A methionine on one of the strands of the target, a WYL domain-containing protein from Halobacillus, offers a flexible, sulfur-bearing side chain to the binder, a nanobody (VHH) of 119 residues. All structures and outcomes here are computed rather than measured, so any statement about binding rests on a prediction for the interface.

Target sequence: MDGLFARSLDKNEKLVVIYMDSRGEVSQRSIRVMDIRGEDILVHCFAREKVRTLKKDRILSVFPASAVKRRRSAAME

Starting nanobody: QVQLVESGGGLVQAGGSLRLSCTASGRVDNSLAVAWFRQAPGKEREFLANVQWINGKTLYMDSVKGRFTISRDKGKNTVYLQMDSLKPEDTAVYYCTAVYLSNVRTRYWGQGTQVTVSS

Modelled complex:
């Protein structure tokens, strides 16, 4: 997991994360890592085009965007 | 899809311990993340802890960190919540829940089990 964050920071690679927030809500997010600060990472969130701070311990899964098959639109479900 | 049944709730004195069980049936696969929530009367549901089915990785909210332990047993299709050092403030209905990480839109809920902590 940490290797993917470091690679995203160094090489500007897009990642897909599955994130659980403090309310227990689970979401899939496309991100690019902008800075790594211990247990926090500063990211650009592509869907909202906003910068966010994520807690690394709340990231349930992380993948390179290139490894993720195209998903069907959530609007179909 | 997944069905969840909680058990092990009851009455316990402050400072005591209780272990909740959540048995999963139906579609149980490695994409599951299983979480405990609780709701006290007149309060909003509170997320407590999560365990990932695939690797047993855990996440705890600060309110329960160090007192509660979530775990899973793949052989029994069961998730546990060990609750230690219980306080009257822990009195609530406890819900076992699950999300498939392959499609995060839906959370499945058990029926809940009552935990009552007396002073």
């Amino acid at each position: 997991m940490d290797g993917l964050f470091a690679r995203s920071l160094d090489k500007n690679e897009k990642l897909v994360v599955i994130y659980m927030d403090s309310r227990g809500e689970v979401s899939q997010r496309s991100i690019r890592v902008m800075d790594i600060r211990g247990e926090d990472i500063l990211v650009h969130c592509f869907a909202r085009e906003k910068v966010r701070t994520l807690k690394k311990d709340r990231i349930l899964s992380v993948f390179p965007a290139s490894a993720v098959k195209r998903r069907r639109s959530a609007a179909m479900e | 899809q997944v069905q969840l049944v909680e058990s092990g709730g009851g009455l316990v004195q402050a400072g005591g311990s209780l272990r909740l069980s959540c048995t999963a049936s139906g579609r149980v696969d490695n994409s599951l993340a299983v979480a405990w929530f609780r709701q006290a009367p007149g309060k909003e549901r509170e997320f407590l802890a999560n365990v990932q089915w695939i690797n047993g990785k855990t996440l705890y909210m600060d309110s329960v960190k160090g007192r509660f332990t979530i775990s899973r047993d793949k052989g029994k299709n069961t998730v546990y919540l060990q609750m230690d050092s219980l306080k009257p403030e822990d009195t609530a209905v406890y819900y076992c829940t699950a999300v498939y990480l392959s499609n995060v839109r839906t959370r499945y809920w058990g029926q809940g089990t009552q935990v009552t902590v007396s002073s």

Positions are counted straight along each chain, without an antibody numbering scheme. The methionine is the target's M20, and at the start the binder's F47 (framework), N50 and L59 (both CDR2) gather around it. Q52 of CDR2 and L101 of CDR3 meet the target's L60, while V99 and V104 of CDR3 lie against the target's V26. Each candidate is built from and compared with the baseline, the best design up to that point.

The first candidate changes N to S at position 50 and L to N at position 59, and the modelled interaction gets much weaker. Both CDR2 residues give up their contact with the target's M20. S50 only grazes L60, and N59 leaves R58 and hydrogen bonds to the backbone of D57. The binder's F47 also loses the target's R23. Uncovering the methionine is a likely cost, though it cannot be assigned to either change.

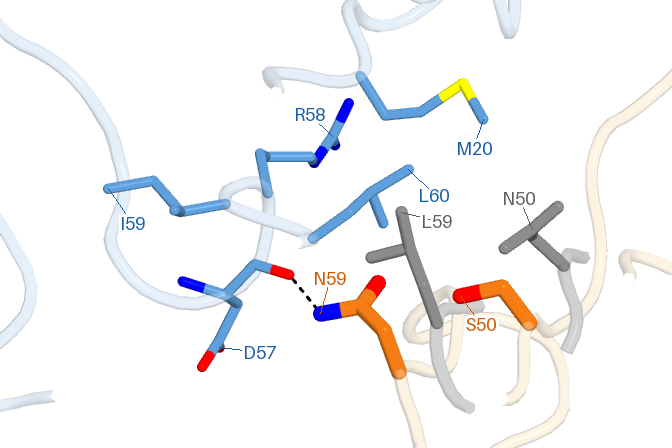
N to S at position 50 and L to N at position 59 near the target's M20, D57 and L60, with old side chains gray, new ones orange and target residues blue. Dashes in these pictures mark polar contacts in a single prediction; the discussion ignores those that don't recur across predictions.

Changing L to V at position 101, in CDR3, is expected to hurt badly. The leucine rests against the target's L60, whereas with valine the binder cannot be placed reliably. Valine is just as nonpolar but shorter and branched next to the backbone, so reach or shape may matter here.

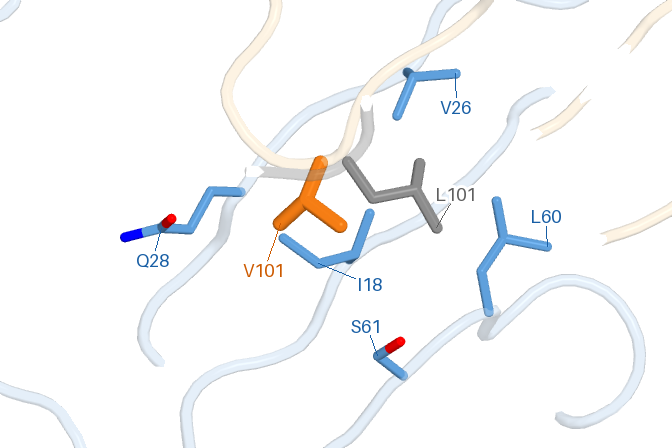
L to V at position 101, overlaid on the baseline pose near the target's I18, V26 and L60.

With N to V at position 50, the candidate ranks far lower. Valine still touches the target's M20, as asparagine does, but the binder's L59 no longer reaches it. A nonpolar group might seem a natural partner for methionine, yet this one appears to disturb the arrangement around it.

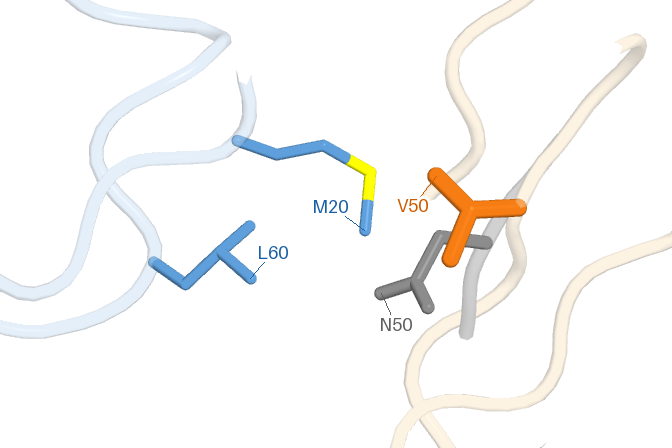
N to V at position 50, beside the target's M20 and L60.

The next candidate pairs L to E at position 101 with S to V at position 102, which is predicted to be very harmful. In the baseline, L101 meets the target's L60 and S102 just brushes R71. The candidate has no dependable pose. A charged carboxylate would be a poor neighbor for L60, but the effects of the two CDR3 changes cannot be separated.

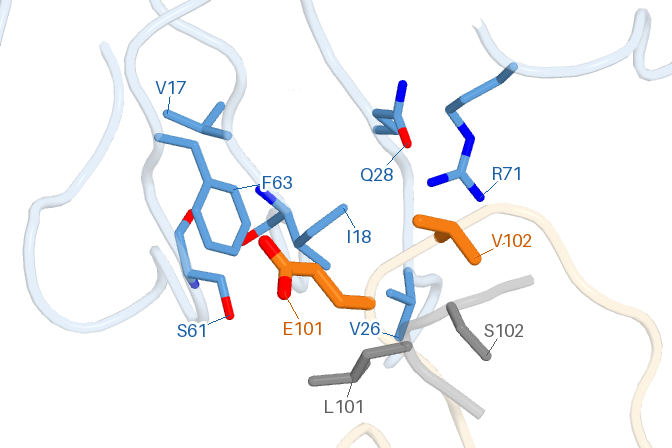
L to E at position 101 and S to V at position 102, overlaid on the baseline pose near the target's I18, F63 and R71.

Combining L to T at position 101 with R to F at position 105 makes the modelled interaction much weaker. T101 keeps the target's L60, adds I18 and forms a backbone hydrogen bond to S61. In CDR3, R105 touches the target's E77 and bonds to its backbone, while F105 lies on I18, V26, S27 and Q28 instead. The contacts look richer and do not explain the decline.

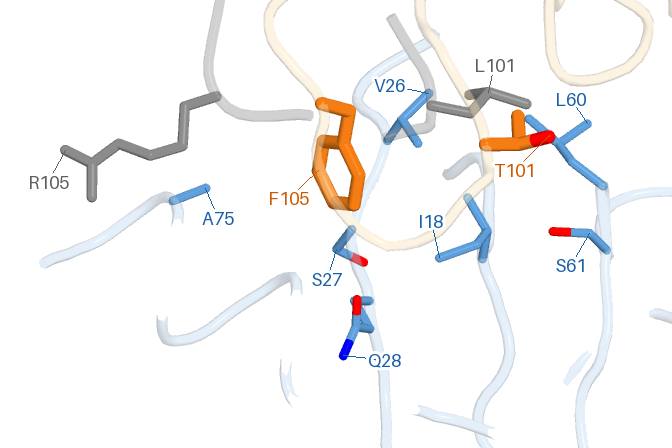
L to T at position 101 and R to F at position 105, with the target's I18, V26, Q28 and S61.

On its own, R to W at position 105 is expected to hurt a great deal. The arginine's link to E77, at the end of the target chain, gives way to an uncertain placement of the binder. A bulky, rigid ring system may be hard to accommodate where a flexible, charged side chain fits.

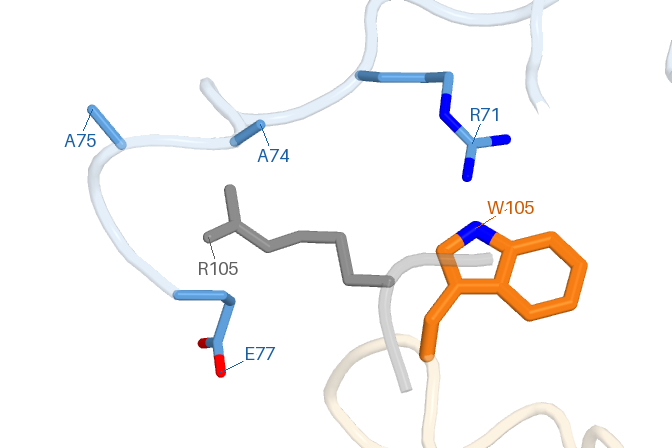
R to W at position 105, overlaid on the baseline pose near the target's R71, A75 and E77.

Changing V to F at position 104 is predicted to be helpful. This CDR3 valine contacts the target's I18, V26 and S27, and phenylalanine keeps V26 and S27 while trading I18 for Q28. The larger nonpolar side chain plausibly covers this strand better. The candidate becomes the baseline, and F104 is carried forward.

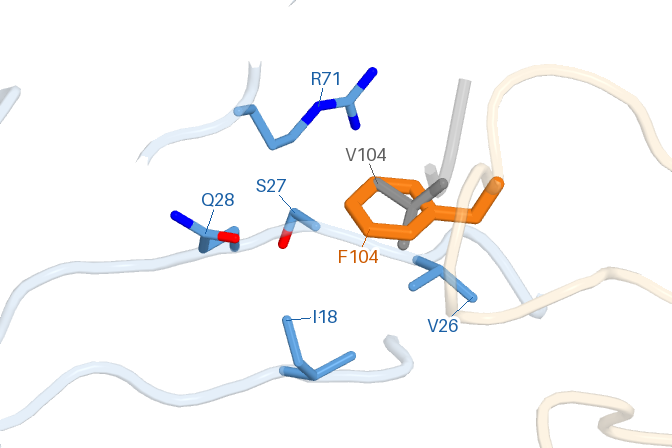
V to F at position 104, with the target's I18, V26, S27 and Q28.

A candidate with N to Q at position 50 and K to L at position 57 ranks far lower. In the baseline's CDR2, N50 touches the target's M20 and K57 hydrogen bonds to the backbone of I59. After the changes, no trustworthy pose emerges. Glutamine lengthens the amide side chain and leucine has no side-chain donor, so either could be responsible.

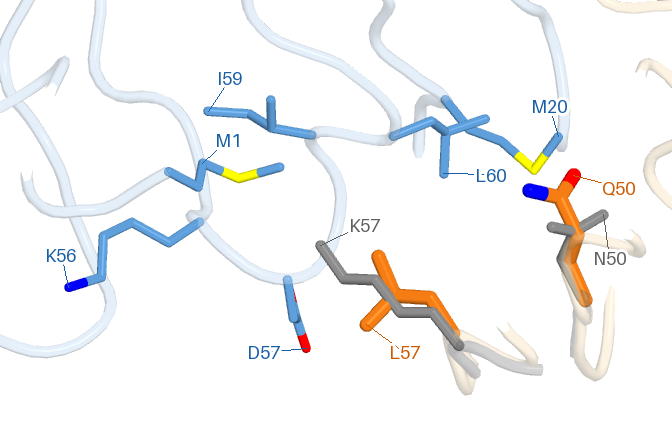
N to Q at position 50 and K to L at position 57, overlaid on the baseline pose near the target's M20, D57 and I59.

When the only change is N to I at position 50, the modelled interaction gets much weaker. Asparagine sits against the target's M20, but the isoleucine version has no well-defined placement. Together with the valine result, this suggests that a branched hydrocarbon cannot stand in for the small amide.

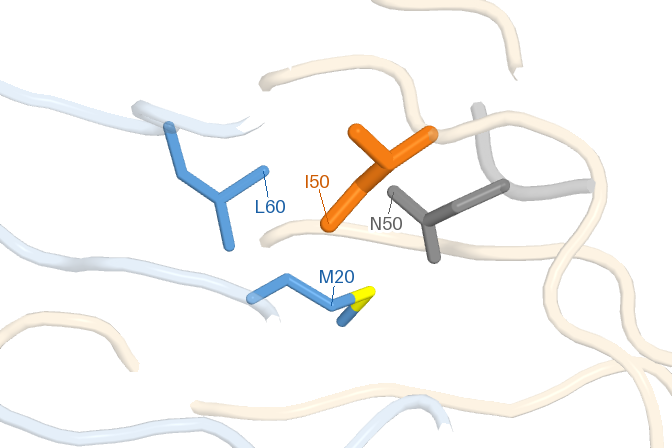
N to I at position 50, near the target's M20 and L60.

Changing L to Y at position 101 is predicted to be very harmful. In this baseline the leucine spans the target's V26 and L60, and with tyrosine the binding position becomes uncertain. Since the smaller valine also fares poorly, the space between these nonpolar residues seems to suit leucine's particular size and shape.

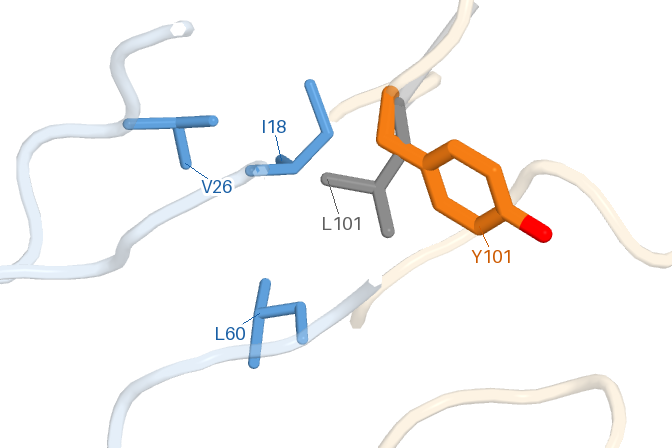
L to Y at position 101, overlaid on the baseline pose near the target's I18, V26 and L60.

Two CDR3 changes, N to L at position 103 and R to I at position 105, are together expected to hurt badly. Neither original residue holds a consistent target contact in this baseline. L103 now reaches the target's F63, V68 and R71, and I105 reaches I18 and V26. Elsewhere, the binder's F37 gains G24, and K57 touches D57 but loses its bond to I59. The binder's L59 lets go of D57, and M61 lets go of S22. The new nonpolar contacts may come at the expense of the fit elsewhere.

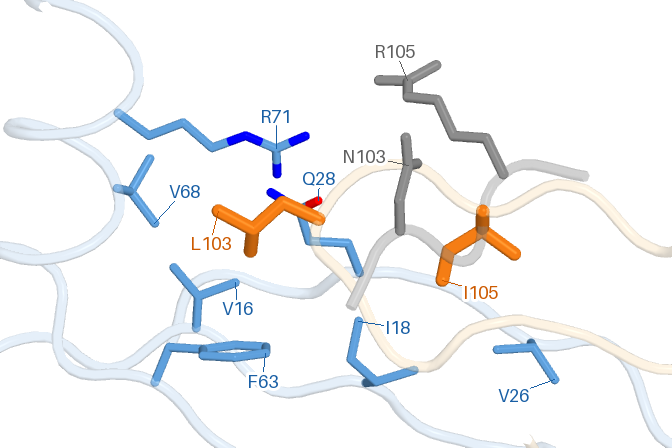
N to L at position 103 and R to I at position 105, with the old binder overlaid on the new pose near the target's I18, V26, F63 and V68.

With N to Y at position 103 alone, the candidate ranks far lower. The asparagine has no lasting partner, and tyrosine only skims the target's I18, Q28 and R72. The binder shifts, and its L101 gains I18 and a backbone bond to S61. Its K57, however, loses the bond to I59, and its L59 leaves M20 and D57. A change in CDR3 can apparently loosen CDR2.

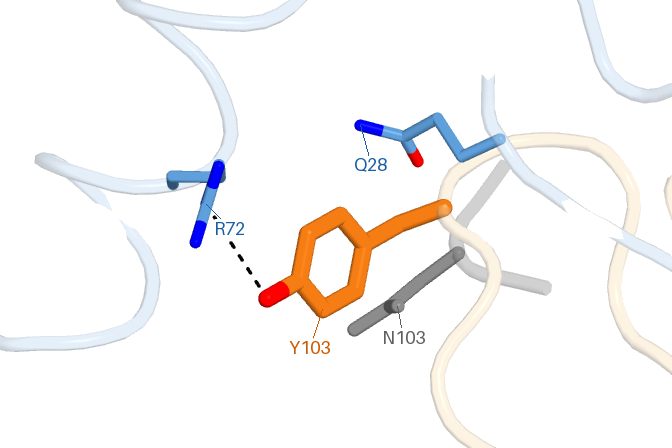
N to Y at position 103, with the old binder overlaid on the new pose near the target's Q28 and R72.

The modelled interaction after N to F at position 50 and F to Y at position 104 is much weaker. Y104 keeps the target's V26, S27 and Q28 and adds a hydrogen bond to the Q28 backbone. F50 touches L60 as well as M20, but the binder's L59 loses M20, as it does with valine at position 50. That echo points toward position 50, although the tyrosine is not tested alone.

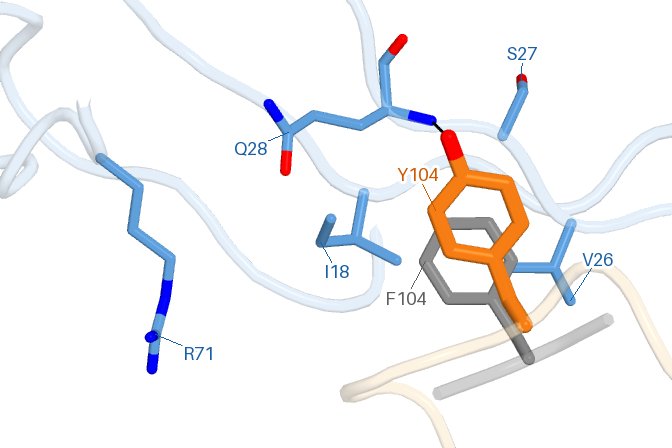
F to Y at position 104, with the target's V26, S27 and Q28.

In CDR2, Q to L at position 52 with K to F at position 57 is predicted to be very harmful. L52 stays against the target's L60 but cannot make glutamine's hydrogen bond to its backbone. F57 lacks lysine's bond to I59 and makes only glancing contact with D57. Polar contacts are given up for little new packing, which may account for the result.

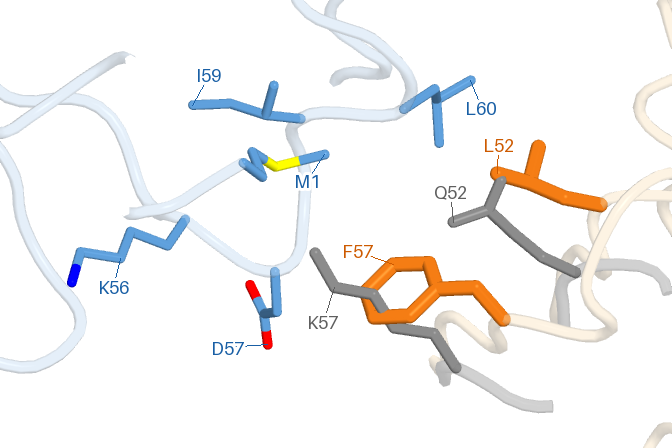
Q to L at position 52 and K to F at position 57, with the target's D57, I59 and L60.

Changing R to Q at position 107 is expected to hurt severely. This CDR3 arginine hydrogen bonds to the backbone of the target's G24, and the glutamine version yields no reliable pose. Glutamine can also donate hydrogen bonds, so arginine's length or charge is probably what counts.

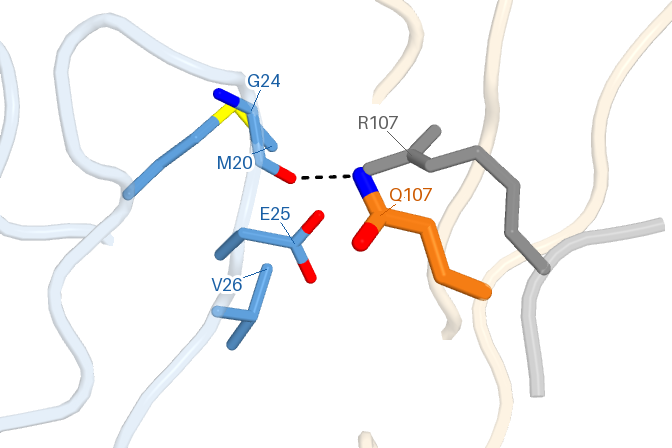
R to Q at position 107, near the target's G24, E25 and V26.

Another candidate combines L to F at position 59 with F to I at position 104, and the modelled interaction gets stronger. Both positions keep their target partners: M20, D57 and R58 for F59, and V26, S27 and Q28 for I104. The binder's V99 regains V26, while Q52 and K57 lose their hydrogen bonds to the target backbone, so those bonds appear dispensable here. A closer nonpolar fit may explain the gain, but neither change can take the credit alone. Both are carried into the new baseline.

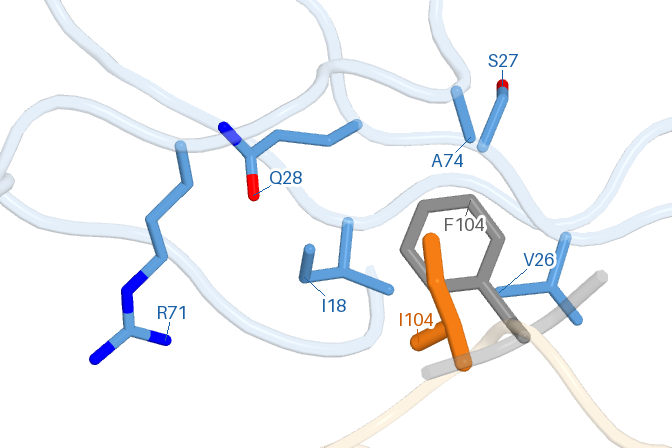
F to I at position 104, with the target's V26, S27 and Q28.

With F to M at position 59, the candidate ranks lower. Methionine holds the target's M20 and R58 but misses D57, and the binder's Q52 recovers its bond to the L60 backbone. That bond does not make up the difference, which suggests that a broad ring covers this patch better than a flexible chain.

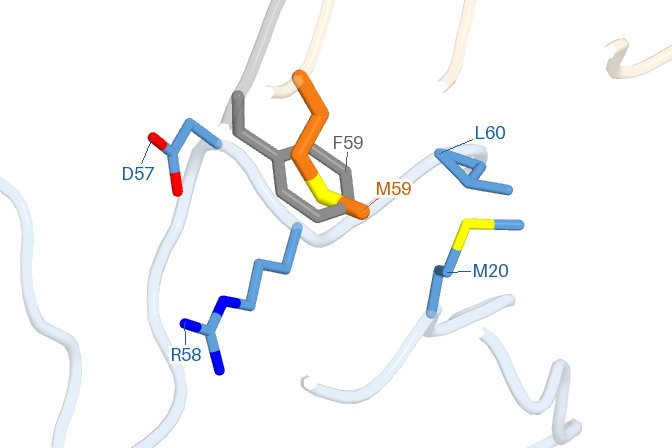
F to M at position 59, with the target's M20, D57 and R58.

Changing F to I at position 59 along with I to M at position 104 is predicted to be very harmful. I59 keeps the target's M20 and R58 but swaps D57 for L60. M104 keeps V26 and picks up I18, leaving S27 and Q28. The binder moves, and its V99 comes away from V26. Both patches are rearranged, so the cost cannot be traced to one change.

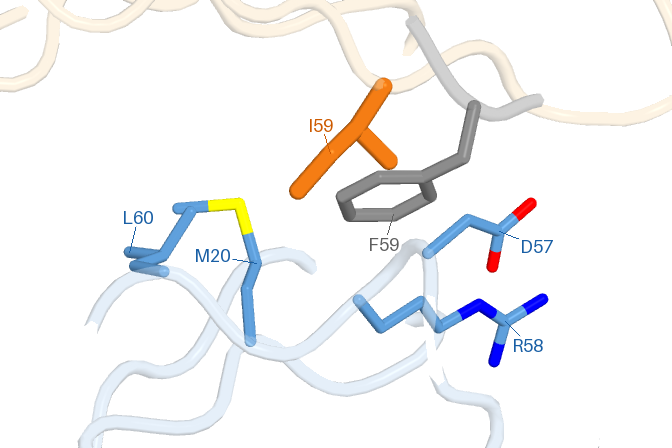
F to I at position 59, with the target's M20, D57, R58 and L60.

The best design overall differs from the start by L to F at position 59 and V to I at position 104. It ranks higher than the starting nanobody, and its interface is predicted with confidence.

Final sequence: QVQLVESGGGLVQAGGSLRLSCTASGRVDNSLAVAWFRQAPGKEREFLANVQWINGKTFYMDSVKGRFTISRDKGKNTVYLQMDSLKPEDTAVYYCTAVYLSNIRTRYWGQGTQVTVSS

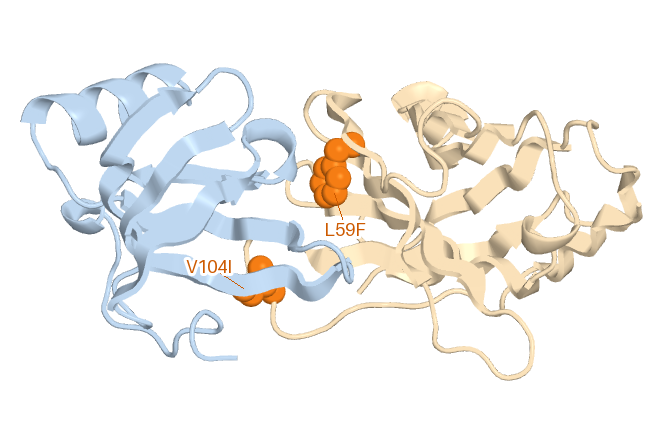
The whole final complex, with the target pale blue, the binder pale orange and the side chains that differ from the start as orange spheres.

For this target, the predictions favor a binder that surrounds M20 with F47, the small amide of N50 and a large nonpolar residue at position 59, phenylalanine in the best design. Along the target's V26, S27 and Q28, they favor phenylalanine or isoleucine at position 104, with V99 alongside. The target's L60 is best met by leucine at position 101, beside Q52, and the G24 backbone by arginine at position 107. Framework residues F37 and M61 also touch the target, at G24 and S22, though like F47 and V99 they are never varied.

The predictions argue against branched nonpolar residues at position 50, against shrinking or enlarging L101, and against shortening R107. They also disfavor bulky hydrophobic replacements at positions 103 and 105, even where these reach new target surface. The case for keeping Q52 and K57 is less direct, since they change only in pairs. Added contacts and hydrogen bonds are a poor guide by themselves, especially when the binder's residue 59 loses its hold on the target's M20 or D57.